# Antibody design against a Zavarzinia HTH cro/C1-type domain-containing protein

Target sequence: MSAARALFAVVTALAQARLEKGLTLEAVASRVGVSAQALDQWERRQVMPRLENLFGWARALGMTIRVTSGEDQ

Starting heavy (HC) and light (LC) variable domains, each numbered sequentially: VH: EVQLVESGGGLVQPGGSLRLSCAASGFIFDVTPFHWVRQAPGKGLEWVASIDADDGETSYADSVKGRFTISADTSKNTAYLQMNSLRAEDTAVYYCARGLPYYDKSRGIFVFYIDYWGQGTLVTVSS VL: DIQMTQSPSSLSASVGDRVTITCRASQSISNLLAWYQQKPGKAPKLLIYSARYRQSGVPSRFSGSRSGTDFTLTISSLQPEDFATYYCQQDYSLPYTFGQGTKVEIK

Modelled complex:
Amino acid sequence: MSAARALFAVVTALAQARLEKGLTLEAVASRVGVSAQALDQWERRQVMPRLENLFGWARALGMTIRVTSGEDQ
Amino acid sequence: EVQLVESGGGLVQPGGSLRLSCAASGFIFDVTPFHWVRQAPGKGLEWVASIDADDGETSYADSVKGRFTISADTSKNTAYLQMNSLRAEDTAVYYCARGLPYYDKSRGIFVFYIDYWGQGTLVTVSS
Amino acid sequence: DIQMTQSPSSLSASVGDRVTITCRASQSISNLLAWYQQKPGKAPKLLIYSARYRQSGVPSRFSGSRSGTDFTLTISSLQPEDFATYYCQQDYSLPYTFGQGTKVEIK
């Protein structure tokens, strides 16, 4: 899996979590500290979020991004 | 802003060939699945071909297998549909479309819904 | 192949009416159904994805729901700009298949 595909898997998980929780773009964007337009652009794959905003996005949804070593079988 | 601009349509005789282009802008191209969907005059929509972002695999409707080839060139942000051995029933407006992912938890796979369509390019196959 | 049977094929309604369009899948497709609006001479436009989520910029009068293999697009208060043909499409598996379309005419 390319780095871009791995990043977009994370973006997809965050976008889907927002929808499943019934939260608006405005509500989540406010929690992140960005405009609703910026969040919409991330969800529509128009731009990549900066790293700090990726973590803030997860936090706004009550989620955590973790780095682990190696893959298990 | 997301844009898909199709080109390359026109009038072609049966048995001829044509290559359609879909120039993409305003989004990250190289991981995006692309589709061609056609609409014959006064008719409904018919899926033609897809190129899968995950594994680069292509898929085709039975009506076009062996005659049409979908491809993509990430250096030009462009998807293509090569159409060979054209028939009168291939006459249609051809739309380029992009997919966005949705994770299907029940199958543990990503699926893709079409969120944006280009304006289409008309292909007419007649003598 | 998964068949998508859409009904009605056409309907006439007045501005302000509640309009319901249905689509039935020939097998389970989970929630993996999209609704599109197409105006004459224009490309289709996504309204609803995953049976129930409204695309960004789509008015709130559009909603989608699912009961088993039956899917419904509802326009709660029809507006003059909603005069169009509506298509459902399953995105569960290839080949992608579309309903036959429902033409909505304003009386």

None of these antibodies was made or tested; all structures and binding effects are predictions.

## LC glutamine 55 to glutamate

Q: Is this mutant predicted to bind more strongly or more weakly than the parent sequence, the best design so far?

A: Neither; about equally. In CDR-L2, glutamine grazes target Arg44, whereas glutamate forms a salt bridge with it. Despite the complementary charges, there is no clear gain, and the parent stays.

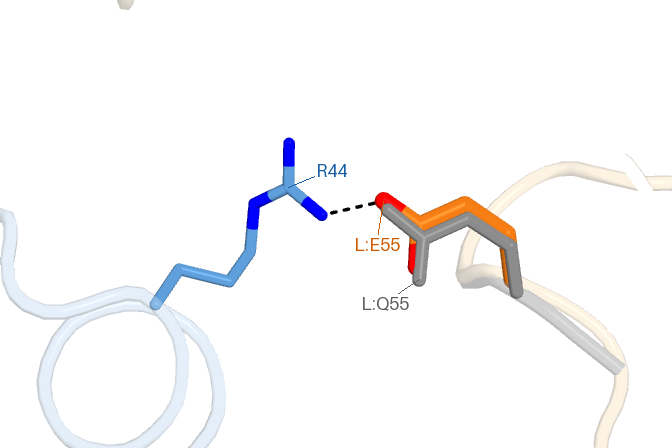
LC glutamine 55 to glutamate beside target Arg44, with old side chains gray, new ones orange and the target blue. Only one of the repeated predictions is pictured each time, with dashes for its possible hydrogen bonds; the discussion ignores those that don't recur across predictions.

## HC phenylalanine 27 to tryptophan, isoleucine 28 to leucine and tyrosine 103 to tryptophan

Q: Do these replacements compromise predicted binding?

A: Yes, so they are dropped. In CDR-H1, Trp27 gains packing against target Gln46, but Leu28 loses target Val47 while retaining Phe8 and Met48. In CDR-H3, position 103 keeps its backbone hydrogen bond to target Gln16, but Leu100 loses target Arg44. Lost packing may matter, though no single replacement can be blamed.

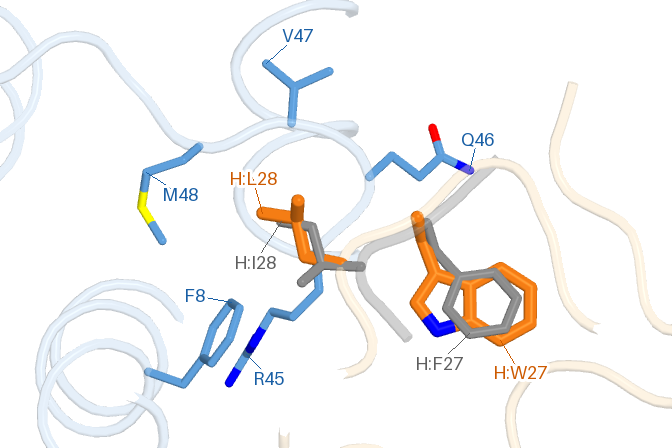
HC isoleucine 28 to leucine and phenylalanine 27 to tryptophan near target Phe8 and Arg45 through Met48.

## HC phenylalanine 27 to glycine, HC alanine 53 to tryptophan and LC tyrosine 53 to tryptophan

Q: How does predicted affinity change?

A: It falls sharply. In the parent, HC Phe27 brushes target Arg45 and Gln46, HC Ala53 (CDR-H2) makes no consistent contact, and LC Tyr53 (CDR-L2) lies against target Leu19. The mutant cannot be placed reliably, leaving the cause unresolved.

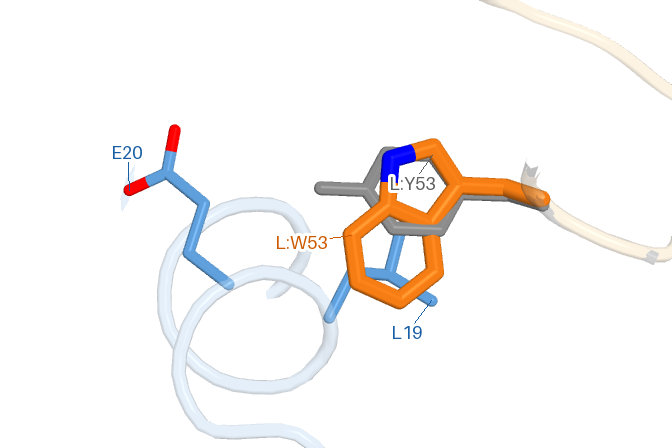
LC tyrosine 53 to tryptophan, overlaid on the parent's pose near target Leu19 and Glu20.

## HC leucine 100 to isoleucine

Q: Is this mutant expected to bind worse?

A: Yes, far worse. This CDR-H3 leucine rests against target Arg44 and Arg45; with isoleucine, no dependable pose emerges. Both are equally large and hydrophobic, so branching nearer the backbone may spoil the fit.

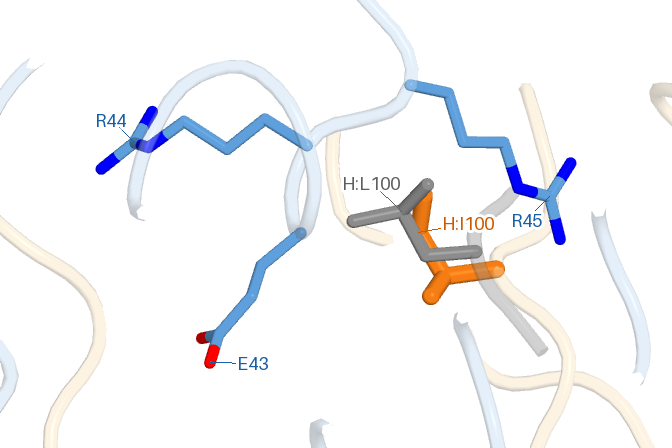
HC leucine 100 to isoleucine near target Glu43, Arg44 and Arg45.

## HC proline 101 to tyrosine

Q: Which describes this mutant's predicted binding: stronger or weaker?

A: Much weaker. Proline nestles against target Thr12 and Arg45, while the mutant's placement is uncertain. Tyrosine may be too bulky, or CDR-H3 may need proline's rigidity.

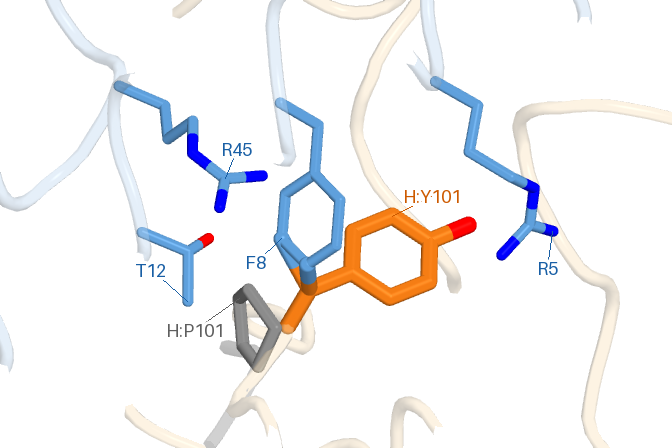
HC proline 101 to tyrosine near target Arg5, Phe8, Thr12 and Arg45.

## HC arginine 98 to histidine, HC tyrosine 102 to arginine and LC serine 56 to tyrosine

Q: Is modelled binding compromised?

A: Yes, severely. In the parent's CDR-H3, Arg98 hydrogen-bonds to the backbone of target Arg44 and Tyr102 contacts target Gln16; CDR-L2 Ser56 skims target Asp40. The mutant has no trustworthy pose, and the three effects cannot be separated.

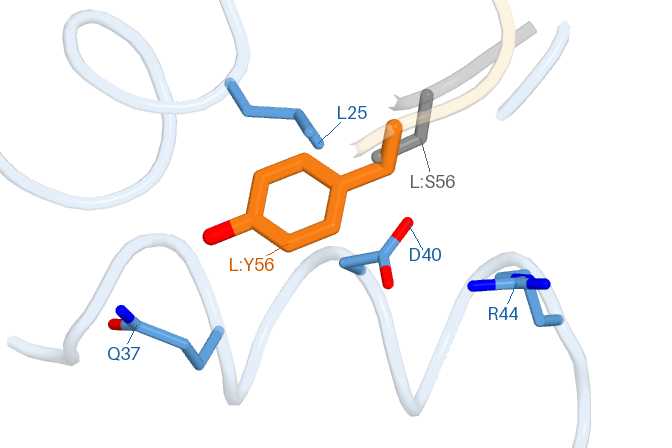
LC serine 56 to tyrosine near target Leu25, Gln37, Asp40 and Arg44.

## HC tyrosine 102 to tryptophan

Q: What happens to predicted affinity?

A: It rises, and this mutant becomes the parent sequence. Tryptophan keeps the contact with target Gln16 and also reaches Leu19, probably burying more hydrophobic surface with its larger ring. Elsewhere, HC Asp55 gains a salt bridge to target Arg5.

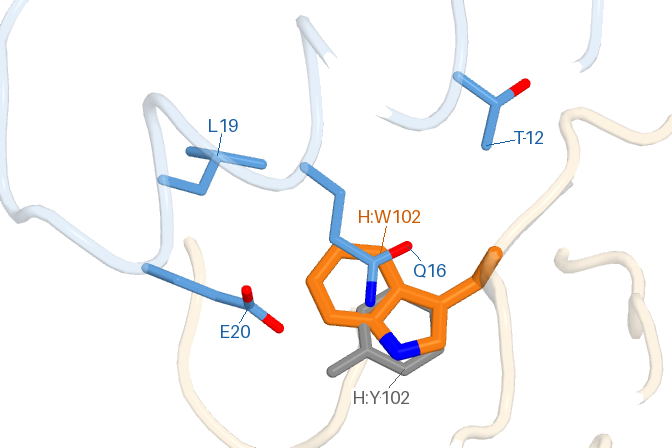
HC tyrosine 102 to tryptophan near target Thr12, Gln16, Leu19 and Glu20.

## LC glutamine 55 to glutamate, with HC Trp102

Q: Is this mutant predicted to bind worse than the new parent?

A: No, about equally, so it is not kept. A glancing contact with target Arg44 again becomes a salt bridge. The cost of stripping water from both charges may offset their attraction.

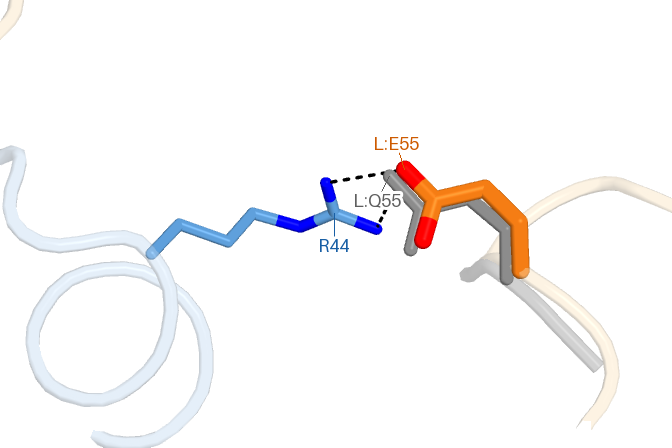
LC glutamine 55 to glutamate beside target Arg44.

## HC tryptophan 102 to asparagine

Q: Stronger or weaker, by prediction?

A: Far weaker. Small, polar asparagine loses target Leu19 and scarcely reaches Gln16; the HC Asp55 bridge also disappears. The order of tryptophan, then tyrosine, then asparagine suggests that broad aromatic coverage matters here.

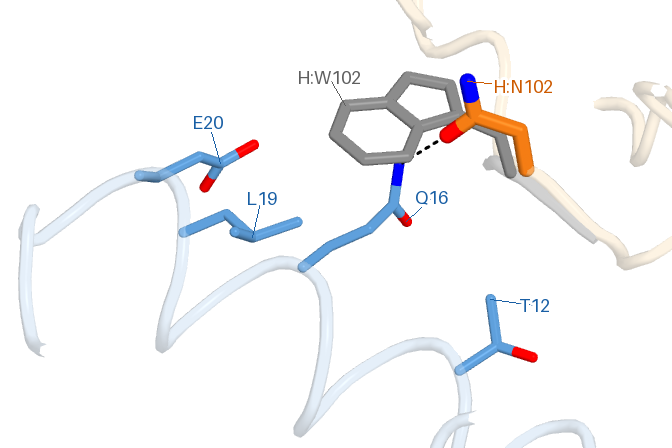
HC tryptophan 102 to asparagine near target Thr12, Gln16, Leu19 and Glu20.

## LC tyrosine 53 to histidine

Q: Does this replacement compromise predicted binding?

A: Yes, so tyrosine stays. Histidine still touches target Leu19, but HC Trp102 no longer does. The smaller, more polar ring may support this hydrophobic cluster less well.

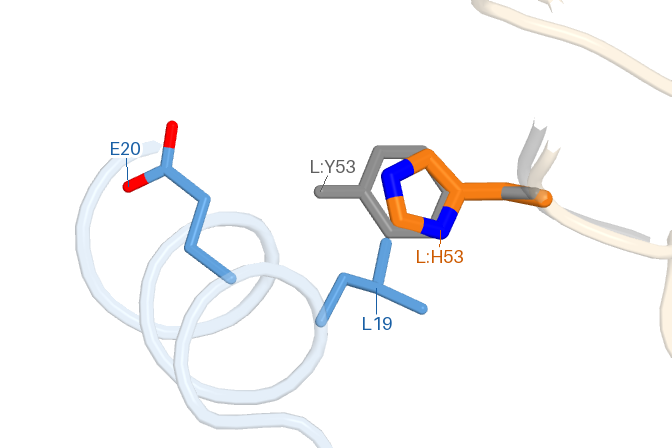
LC tyrosine 53 to histidine near target Leu19 and Glu20.

## LC aspartate 91 to phenylalanine

Q: How does computed affinity respond?

A: It rises, making this mutant the parent sequence. Neither side chain at this CDR-L3 position consistently touches the target, and HC Asp55 loses its bridge to target Arg5, so contacts do not explain the gain. Better packing within the antibody is one possibility.

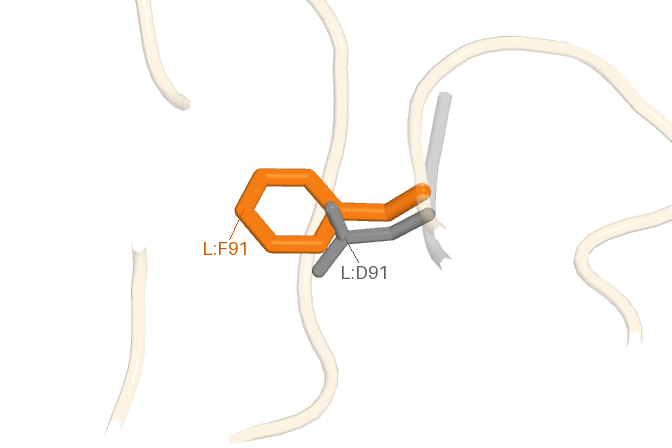
LC aspartate 91 to phenylalanine, with no target residue close enough to draw.

## HC aspartate 30 to glutamate, LC tyrosine 49 to arginine and LC glutamine 55 to glutamate

Q: Is this mutant expected to bind worse?

A: No, better, and all three replacements carry forward. In CDR-H1, the longer Glu30 reaches target Ala4, which aspartate missed. Framework Arg49 keeps tyrosine's contact with target Leu19, though it approaches the like-charged Arg18. LC Glu55 bridges to target Arg44, and LC Tyr53 and HC Ile28 add packing against target Glu20 and Arg45, respectively. No one replacement can take the credit; Glu55 alone made little difference in earlier parents.

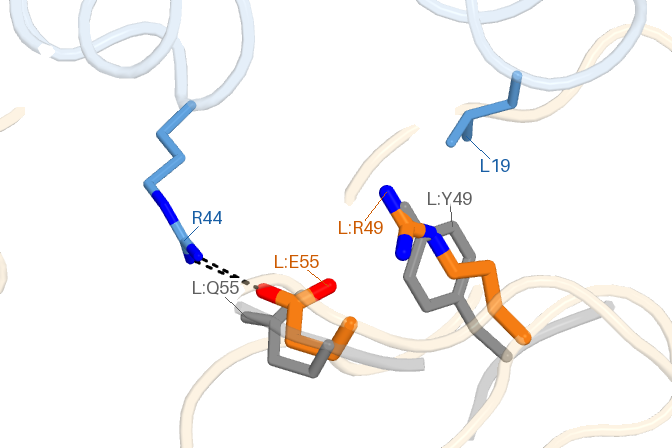
LC tyrosine 49 to arginine and glutamine 55 to glutamate near target Leu19 and Arg44.

## HC lysine 105 to arginine

Q: Is the mutant a stronger or weaker predicted binder?

A: Neither, and the parent stays. This CDR-H3 lysine now only grazes target Glu20, while arginine forms a salt bridge with it. Competition from water may limit the benefit.

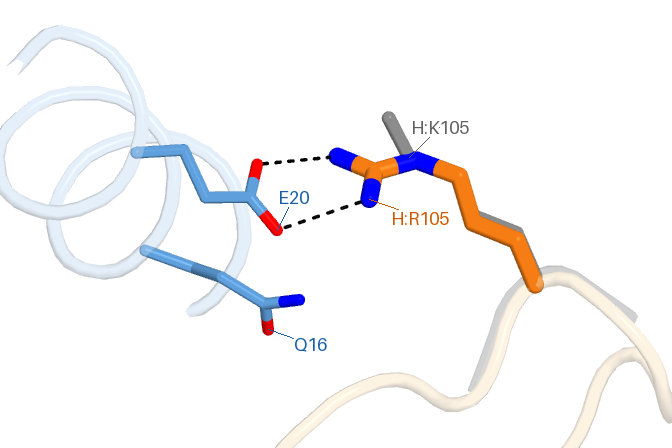
HC lysine 105 to arginine near target Gln16 and Glu20.

## LC leucine 94 to tyrosine

Q: Does predicted binding suffer?

A: No, it is essentially unchanged, and leucine stays. Neither residue makes lasting target contact from this CDR-L3 position, so the ring probably has nothing to engage.

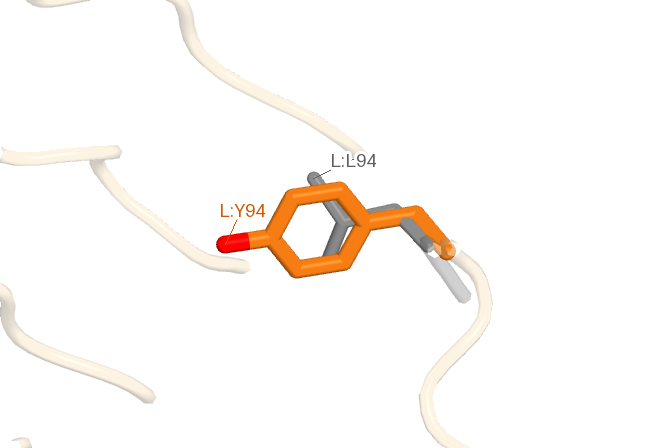
LC leucine 94 to tyrosine, with no target residue close enough to draw.

## LC serine 56 to arginine

Q: What is the effect on predicted affinity?

A: It holds steady, so serine stays. Serine skims target Leu25, Asp40 and Arg44; arginine packs against Leu25 and Asp40 and pairs with the latter's charge. Immobilizing a long, flexible side chain may cancel the gain.

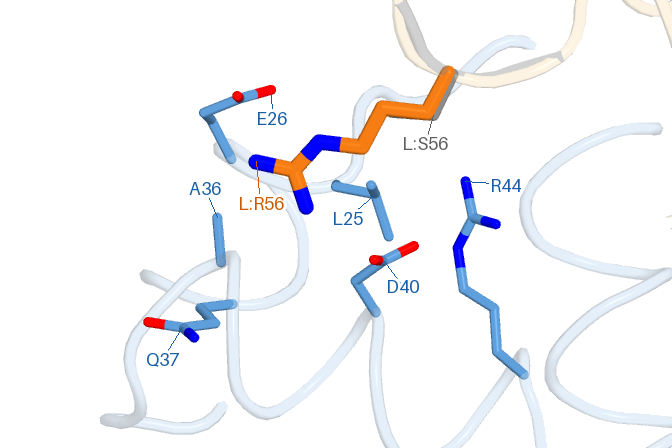
LC serine 56 to arginine near target Leu25, Asp40 and Arg44.

## HC arginine 98 to phenylalanine

Q: Is this mutant predicted to bind worse?

A: Yes, far worse. Phenylalanine cannot donate the hydrogen bond to the backbone of target Arg44, and CDR-H1 loses packing against target Arg5, Phe8 and Gln46. New contacts from HC Trp102 and LC Ser56 do not compensate. Arginine probably helps position the neighboring loop.

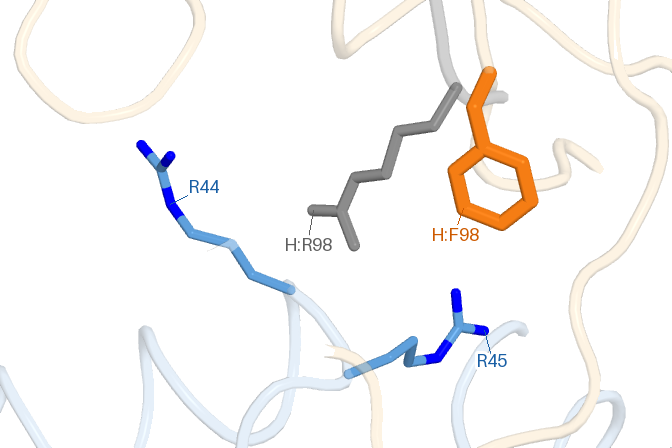
HC arginine 98 to phenylalanine near target Arg44 and Arg45.

## The best design and what the predictions favor

The best design carries HC Glu30 and Trp102 with LC Arg49, Glu55 and Phe91. Its modelled interface is confident, and its predicted binding is far better than at the start.

Final sequence: VH: EVQLVESGGGLVQPGGSLRLSCAASGFIFEVTPFHWVRQAPGKGLEWVASIDADDGETSYADSVKGRFTISADTSKNTAYLQMNSLRAEDTAVYYCARGLPWYDKSRGIFVFYIDYWGQGTLVTVSS VL: DIQMTQSPSSLSASVGDRVTITCRASQSISNLLAWYQQKPGKAPKLLIRSARYRESGVPSRFSGSRSGTDFTLTISSLQPEDFATYYCQQFYSLPYTFGQGTKVEIK

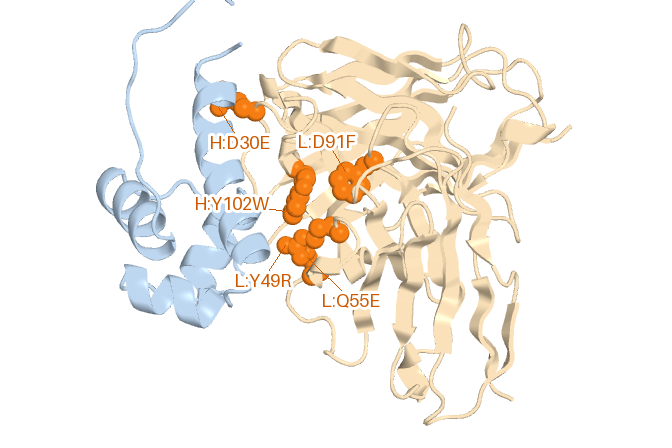
The final complex, with the target pale blue, the antibody pale orange and replaced side chains as orange spheres.

The predictions favor a precisely shaped CDR-H3: Arg98 to hydrogen-bond with the target backbone at Arg44, Leu100 against target Arg44 and Arg45, and compact Pro101 against target Thr12 and Arg45. Target Leu19 suits aromatic cover from HC Trp102 and LC Tyr53. Around target Phe8, HC Ile28 and Val31 supply hydrophobic packing, while HC Asp52 and Asp54 pair with target Arg5, though none of these four is varied alone. LC position 91 favors phenylalanine over aspartate without touching the target.

Avoid phenylalanine at HC 98, isoleucine at HC 100, tyrosine at HC 101, and smaller, polar residues at HC 102 or LC 53. Salt bridges added singly to target Glu20, Asp40 or Arg44 bring no clear predicted gain.